Mutational analysis of a minibinder against ribosomal RNA large subunit methyltransferase H

The starting design is a 69-residue minibinder that meets its target through two helices and the strand and loop segments between them. The target is ribosomal RNA large subunit methyltransferase H from Bacteroidota, possibly a single domain of the full protein. All structures and binding outcomes described here come from prediction, and none has been measured.

Target sequence: MNIRLVCVGKTSAAYLQAGIALYAERLRRYSKFSLVELETPGAWSRLPPGELLRREGELLLKHSPRGEFVYRFDERGQSITSPGLARLIENHGLRGESSLAFLIGGAYGFSEEVKAECPHSLSLSQLTFNHQMVRLIAIEQIYRAFTIIRGEPYHHG

Starting design: NRRERRELLQILMEMRDELLSIAENDDSSFTFDDFGDFDFNPDSLDFLRDTVRNMIDLFEEDLDEEDDQ

A model of the two together, with the target as the first chain:
């Protein structure tokens, strides 16, 4: 099963890039995993929030292939535990679905068009993370889900 | 690459130390420059502590394996 983590804009901090890369490398042991960092023009940093959201939404939808199941990571989404995320991913695989995507929005979240076209949303925690730090949290949780699916130890709690 | 992974590990260790210093019933907030603002509640604090600990463990394991090669 192909899994994509789709983000708006490059990851700016080198330490975040390194952390995300390590988890992506480990995830490829379990699935065909891709981190997709959609390039945004530098001029977008000067746009009003509403216009920025609209343009980010168009970019996200343009890169959403047909037949792919899509979940948005959204703090207001359906609360999910690590075992819950594991079951979600496993169930998609058992249904024979070939492709699954997780979206991370920009600093202002998701446009109404994205919410309408991609209505399934998940919340990993009640915390409000920086939108780039969310990338590291999300990829760690996806990795953790695969360790649960495979019954492999990752941590002891 | 390797330098950057060590940098992340050091940042995570500093974050772990700050999280350990927070009293369980403390309802103040804190800011960690690269992570944003956090309002404390027991579930959110536990999630963050567990996540940071697991990242530290993974990166320590990864750096040790590389040093052995």
């Amino acid at each position: 099963m192909n899994i994509r983590l789709v983000c708006v804009g490059k990851t700016s901090a080198a330490y975040l890039q390194a952390g995300i890369a390590l988890y992506a490398e480990r995830l490829r042991r379990y699935s065909k995993f891709s981190l997709v960092e959609l390039e945004t023009p530098g001029a977008w940093s000067r746009l009003p929030p509403g216009e920025l959201l609209r343009r980010e939404g168009e970019l996200l939808l343009k890169h959403s292939p047909r037949g792919e199941f899509v979940y948005r990571f959204d703090e207001r989404g359906q609360s999910i535990t690590s075992p819950g995320l594991a079951r979600l991913i496993e169930n998609h695989g058992l249904r024979g679905e070939s492709s699954l995507a997780f979206l991370i929005g920009g600093a202002y979240g998701f446009s109404e068009e994205v919410k309408a076209e991609c209505p399934h949303s998940l919340s990993l925690s009640q915390l409000t993370f920086n939108h780039q730090m969310v990338r590291l949290i999300a990829i760690e949780q996806i990795y953790r889900a695969f360790t649960i699916i495979r019954g492999e130890p990752y941590h002891h709690g | 690459n390797r330098r950057e992974r060590r940098e992340l590990l050091q940042i995570l260790m500093e974050m772990r130390d700050e999280l350990l210093s927070i009293a369980e019933n403390d309802d103040s907030s804190f800011t960690f420059d690269d992570f944003g603002d956090f309002d404390f509640n027991p579930d959110s604090l536990d999630f963050l502590r567990d996540t940071v600990r697991n990242m530290i463990d993974l990166f320590e394991e990864d750096l040790d394996e590389e040093d052995d090669q």

The binder's first helix lays Glu4 against the target's Ala14, and Leu8 and Ile11 against its Tyr15. In the binder's second strand, Phe35 forms a backbone hydrogen bond with the target's Asn130, while Phe38 rests on Leu127 and Phe129. The binder's second helix runs from that same target loop, which it meets with Ser44, Phe47 and Leu48, to the target's Leu22, Tyr23 and Arg26, which it covers with Met55, Leu58 and Phe59. Its Glu61 forms a salt bridge with Arg26. Every mutation below is made in the binder, on the best design so far.

1. With N54E installed, the design is predicted to be an inferior binder. Asn54, in the second helix, lies against the target's Tyr154, but the mutant cannot be placed reliably, so the glutamate's contacts are unknown. A longer, negative side chain may be unwelcome so near the target's Glu140. The starting design is retained.

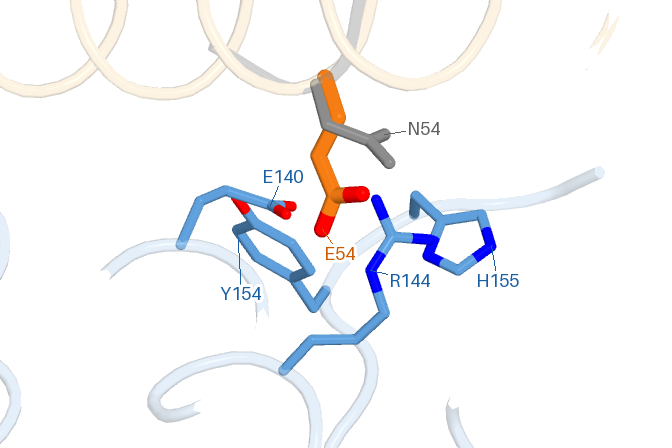
N54E overlaid on the earlier design's pose near the target's Glu140, Arg144, Tyr154 and His155, with the old side chain gray, the new one orange and target residues blue. Only one of the repeated predictions is pictured each time, with dashes for its possible hydrogen bonds; the description keeps to bonds found in a majority of the models.

2. Provided E4K and D39A are present, the binder's hold on the target is expected to loosen. Glu4 originally rests on the target's Ala14, and Asp39, in the second strand, grazes its Leu127. Both mutations remove a negative charge, and one adds a positive charge. The mutant's position on the target is uncertain and neither change is tested alone, so the cause remains open. Neither is kept.

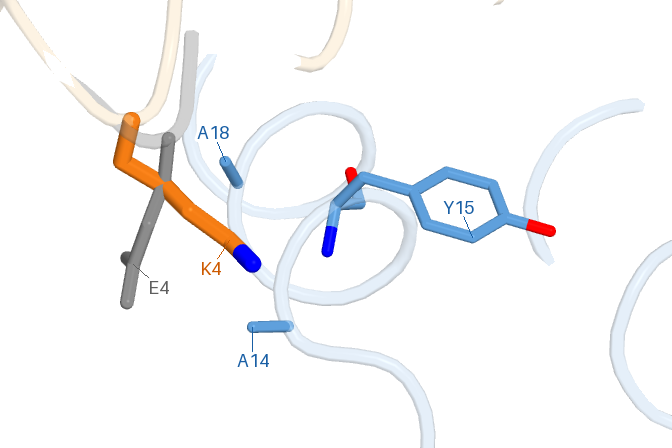
E4K overlaid on the earlier design's pose, beside the target's Ala14, Tyr15 and Ala18.

3. With T51V and L58V introduced into the second helix, the predicted affinity rises. Val51, like the threonine before it, only brushes the target's Ile137, Glu140, Gln141 and Arg144. Val58 keeps the leucine's contacts with Tyr23 and Arg26 and adds Leu22, while the binder's Phe47 now reaches the target's Leu124. Replacing a hydroxyl with a methyl at 51 may ease burial, and a shorter side chain at 58 may let the helix settle differently, but their contributions cannot be separated. Both are carried forward.

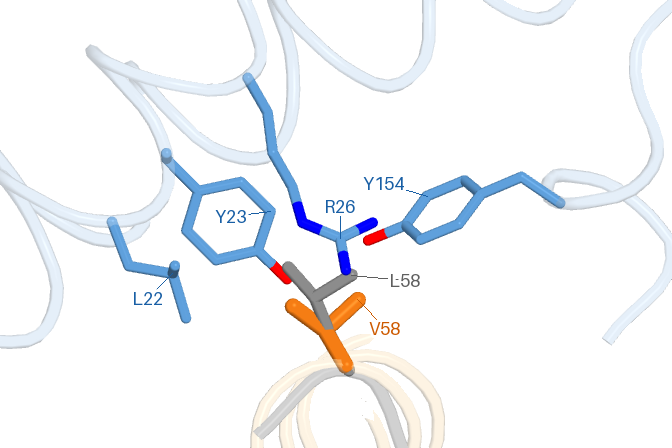
L58V among the target's Leu22, Tyr23, Arg26 and Tyr154.

4. Against the target, the F47W mutant is predicted to perform better than the best design so far. Phe47, in the second helix, contacts the target's Leu124, Ser125, Phe129, Ile137 and Gln141. The tryptophan gives up Leu124 and Ile137, retains the others and takes up Leu127, suggesting that its broader ring suits the hydrophobic face of this loop. Elsewhere, the binder's Phe35 replaces Asp34 against the target's Tyr15, and Phe59 gains contact with Tyr23. Trp47 is kept.

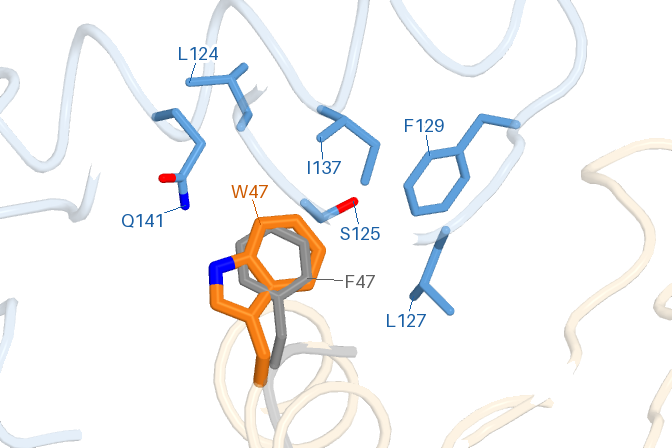
F47W with the target's Leu124, Ser125, Leu127, Phe129, Ile137 and Gln141.

5. If F38M, L48A, D50Q and N54G are made together, the binder is expected to bind far worse. Beforehand, Phe38 and Leu48 both cover the target's Leu127 and Phe129, Asp50 forms a salt bridge with its Arg144, and Asn54 hydrogen-bonds to the backbone of its Tyr154. The mutant has no dependable placement. It loses an aromatic ring, hydrophobic bulk, a charge and a polar side chain at once, so this comparison cannot apportion the blame. The set is discarded.

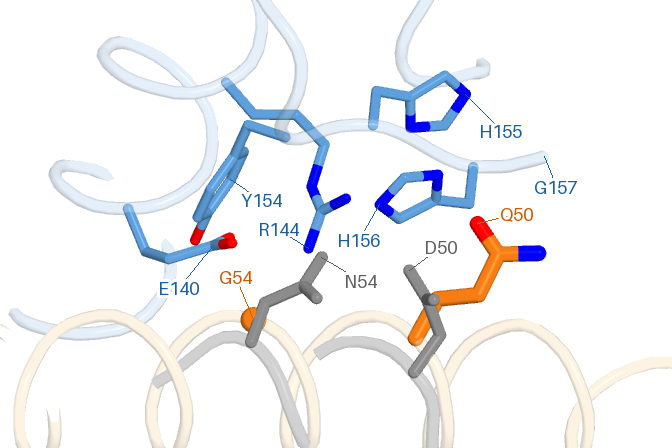
N54G and D50Q near the target's Glu140, Arg144, Tyr154, His155, His156 and Gly157.

6. With D37S installed, the design is predicted to be a roughly equivalent binder. Aspartate and serine alike make only glancing contact with the target's Thr128 from the second strand. In this background there seems to be little interaction for a small polar substitution to disturb. Asp37 stays.

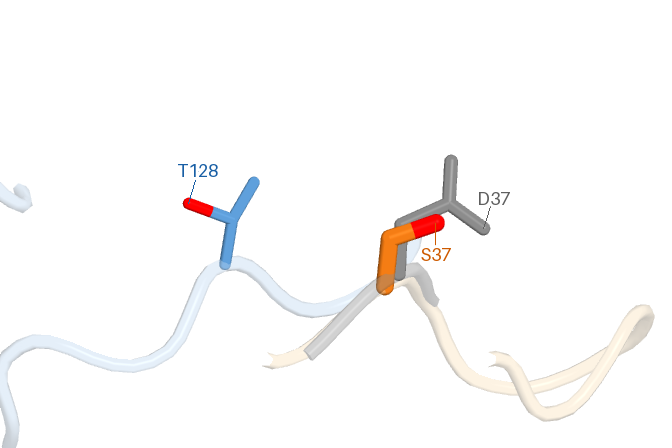
D37S next to the target's Thr128.

7. Provided T31D is present, the binder's modelled hold on the target tightens. Position 31 lies in the first strand and has no persistent target contact as either threonine or aspartate. However, the binder's Asp37 gains a backbone-to-backbone hydrogen bond with the target's Thr128. The benefit may therefore be indirect, through the way the strands sit, although the contacts do not show how. Asp31 is carried forward.

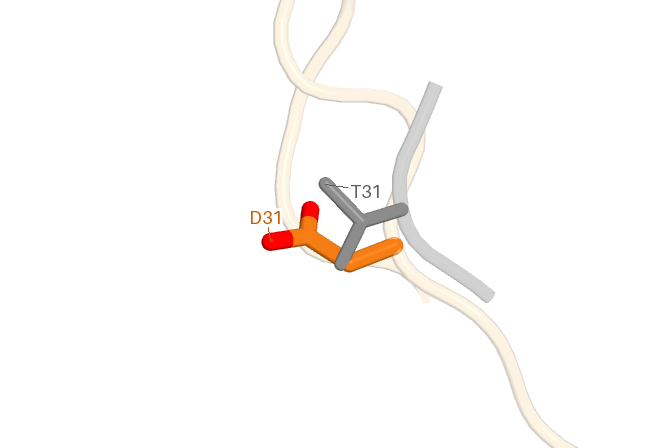
T31D, with no target residue close enough to be drawn.

8. With E7Y introduced, the predicted affinity falls sharply. Glu7, in the first helix, lies against the target's Tyr15, and the mutant yields no trustworthy complex. An aromatic partner for Tyr15 might seem attractive, but the binder's Leu8 and Ile11 are already close by, and a rigid ring may not fit where a flexible glutamate does. Glu7 is retained.

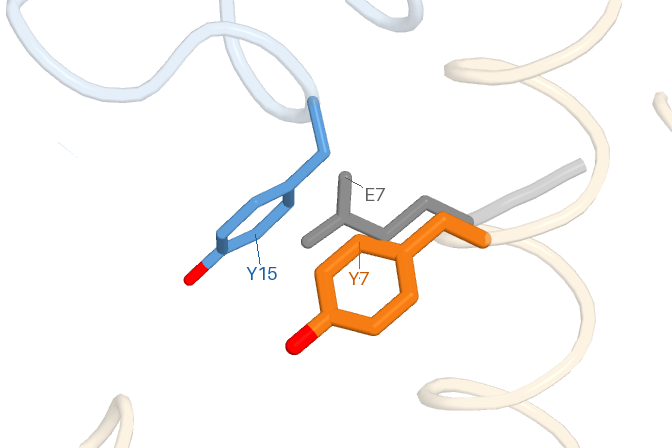
E7Y beside the target's Tyr15.

9. Against the target, the mutant bearing S44G and L48F is predicted to perform far worse than the best design so far. In the second helix, Ser44 rests on the target's Leu127, whereas glycine only skims Gln126 and Leu127. Phe48 keeps the leucine's contacts with Leu127 and Phe129 and adds Ile137. Despite that addition, the binder's Asp37 loses its backbone bond to the target's Thr128, and Phe38 loses contact with the same residue. The larger ring may displace the neighbouring strand, or glycine may weaken the helix. Neither mutation is kept.

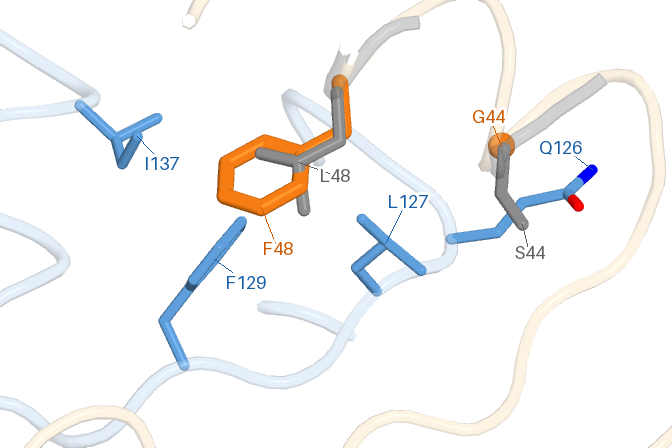
L48F and S44G with the target's Gln126, Leu127, Phe129 and Ile137.

10. If D37S is made now, with Asp31 in place, the binder is expected to bind worse. Asp37 here has a backbone hydrogen bond with the target's Thr128, which serine reduces to a marginal contact. Hydrogen bonds from the binder's Asp34 to the target's Asn130, and from Asn41 to Gln126, also disappear. Serine has the same backbone groups, so the effect presumably comes through strand positioning. A mutation that was neutral in mutant 6 appears costly when there is a pairing to lose, and Asp37 remains.

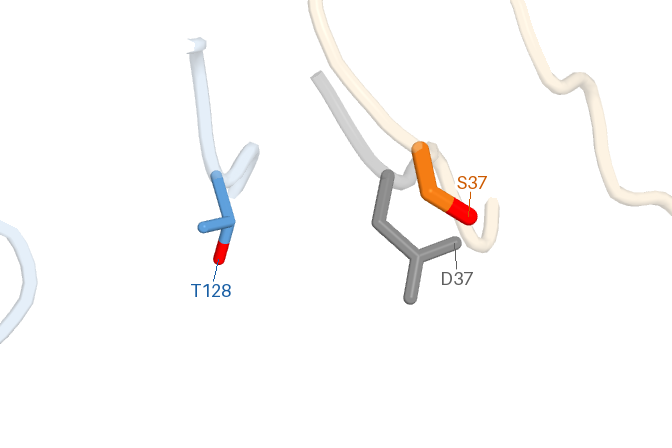
D37S at the target's Thr128.

11. With D50Q installed, the design is predicted to be a greatly inferior binder. Asp50, in the second helix, forms a salt bridge with the target's Arg144, which the neutral glutamine scarcely reaches. The binder's Asp34 gains a hydrogen bond to the target's Tyr15 but loses its bond to Asn130, and Asp37 and Phe38 lose their interactions with Thr128. The charge pair thus seems to help position the wider interface, and its removal could account for much of the loss in mutant 5. Asp50 is retained.

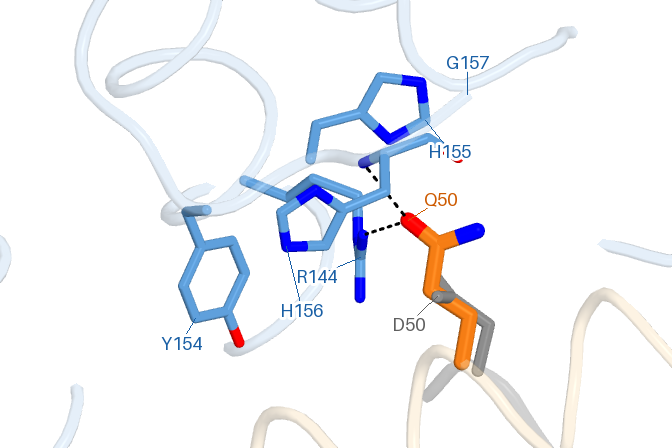
D50Q near the target's Arg144, Tyr154, His155, His156 and Gly157.

12. Provided R6E, M15F, D37S and N54G are all present, the binder's hold is predicted to tighten. Positions 6 and 15, in the first helix, make no lasting target contact before or after. Ser37 gives up the backbone bond to the target's Thr128, and the binder's Asn41 loses its bond to Gln126. Gly54 forfeits the hydrogen bond to the target's Tyr154 and only brushes that residue and Tyr23. In exchange, the binder's Asp33 gains a backbone hydrogen bond to the target's Asn130, and Asp50 gains hydrogen bonds to Arg144 and the His156 backbone. Removing the side chain at 54 may make room for the target's C-terminal tail, which would be consistent with the poor showing of glutamate there, but no mutation can be credited individually. All four are carried forward.

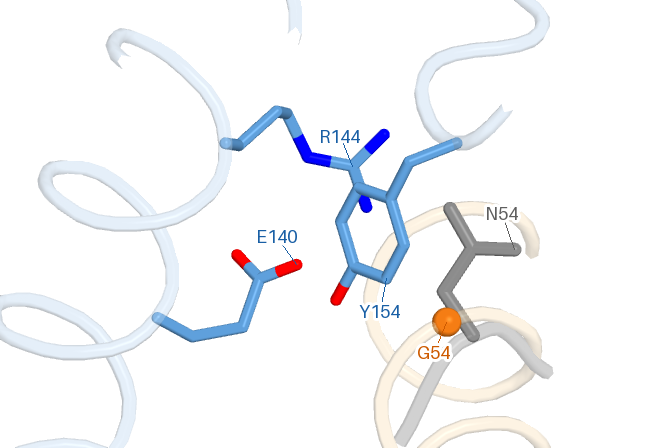
N54G near the target's Glu140, Arg144 and Tyr154.

13. With D50Q introduced into this new background, the computed affinity drops steeply. Asp50 now engages both Arg144 and His156 of the target. Glutamine preserves only the backbone hydrogen bond to Arg144, and the binder's Asp33 and Asp34 lose their bonds to the target's Asn130. The binder's Trp47 gains contact with Ile137, and its Arg53 no longer sits close to the like-charged Arg144, but these changes do not compensate. As in mutant 11, the carboxylate appears essential, and it stays.

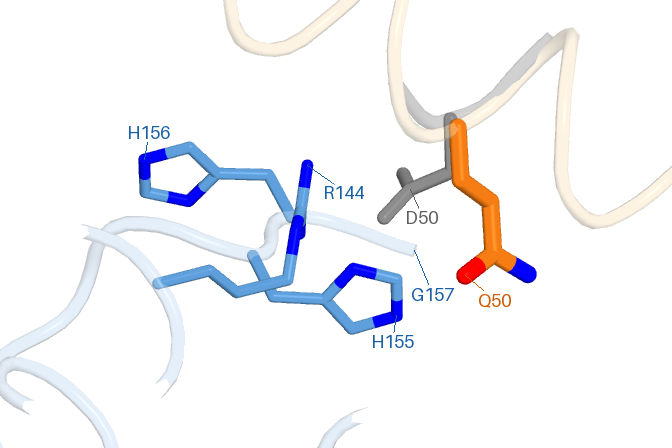
D50Q with the target's Arg144, His155, His156 and Gly157.

14. Against the target, the mutant combining L45H and D62S is expected to perform far worse than the best design so far. Both sites are in the second helix, where Leu45 has no stable target contact and Asp62 leans on the target's Leu22. The mutant's binding mode is unresolved. Histidine might disturb the binder's own hydrophobic packing, or serine might weaken the edge of the interface, but the contacts cannot decide between these. Both are dropped.

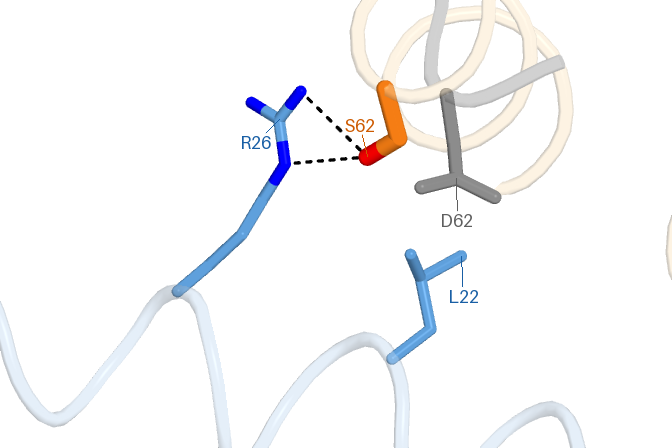
D62S near the target's Leu22 and Arg26.

15. If F35L, F38W, V58M and E61Y are made, the binder is predicted to bind much worse. In the second strand, Phe35 pairs with the target's Asn130 and rests on Met133, while Phe38 covers Leu127 and Phe129. In the second helix, Val58 nestles among the target's Leu22, Tyr23, Arg26 and Tyr154, and Glu61 forms a salt bridge with Arg26. No convincing complex emerges for the mutant. Resizing well-seated hydrophobic side chains and removing a charge partner could each contribute. None is kept.

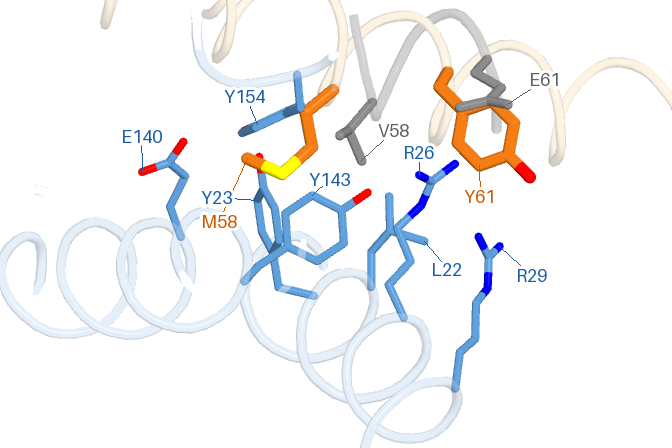
V58M and E61Y overlaid on the earlier design's pose, near the target's Leu22, Tyr23, Arg26 and Tyr154.

16. With F38H installed, the design is predicted to be a far poorer binder. Phe38 spans the target's Leu127 and Phe129, whereas histidine retains only Phe129, and the binder's Phe35 loses its backbone bond to the target's Asn130. A smaller, more polar ring probably covers this hydrophobic patch too poorly to keep the strand seated. Phe38 is retained.

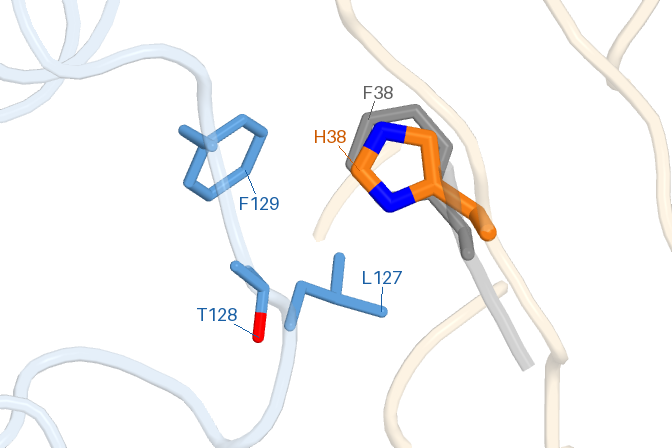
F38H with the target's Leu127, Thr128 and Phe129.

The best design overall is mutant 12, which carries R6E, M15F, T31D, D37S, F47W, T51V, N54G and L58V. It is predicted to bind far better than the starting design, and its interface is modelled with confidence.

Final design: NRREREELLQILMEFRDELLSIAENDDSSFDFDDFGSFDFNPDSLDWLRDVVRGMIDVFEEDLDEEDDQ

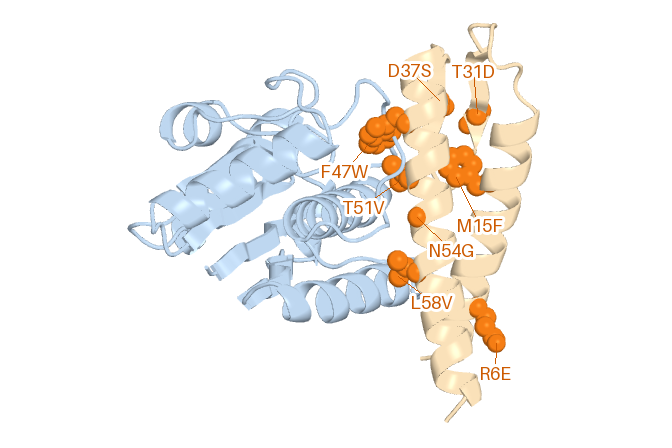
The whole final complex, with the target pale blue, the binder pale orange and side chains that differ from the start shown as orange spheres.

The predictions favor a binder that covers the target's Leu127 and Phe129 with hydrophobic side chains and offers a negative charge to its Arg144. The clearest single-mutation evidence supports tryptophan over phenylalanine at binder position 47, phenylalanine over histidine at 38, and aspartate over glutamine at 50. Ser44 and Leu48 complete the cover on that loop, and the backbone of binder residues 33 to 35 bonds to the target's Asn130. Aspartate at 31 seems to help indirectly, while the preference at 37 depends on the background.

Further along, the favored design sets hydrophobic Met55, Val58 and Phe59 against the target surface around Leu22 and Tyr23, with Glu61 facing Arg26, although none of these is tested alone. Valine at 51 and glycine at 54 likewise have support only in combination. The predictions argue against neutralizing position 50, making position 38 polar, and placing glutamate at 54 or tyrosine at 7. They also caution against added contacts that come at the expense of the binder's backbone pairing with the target loop.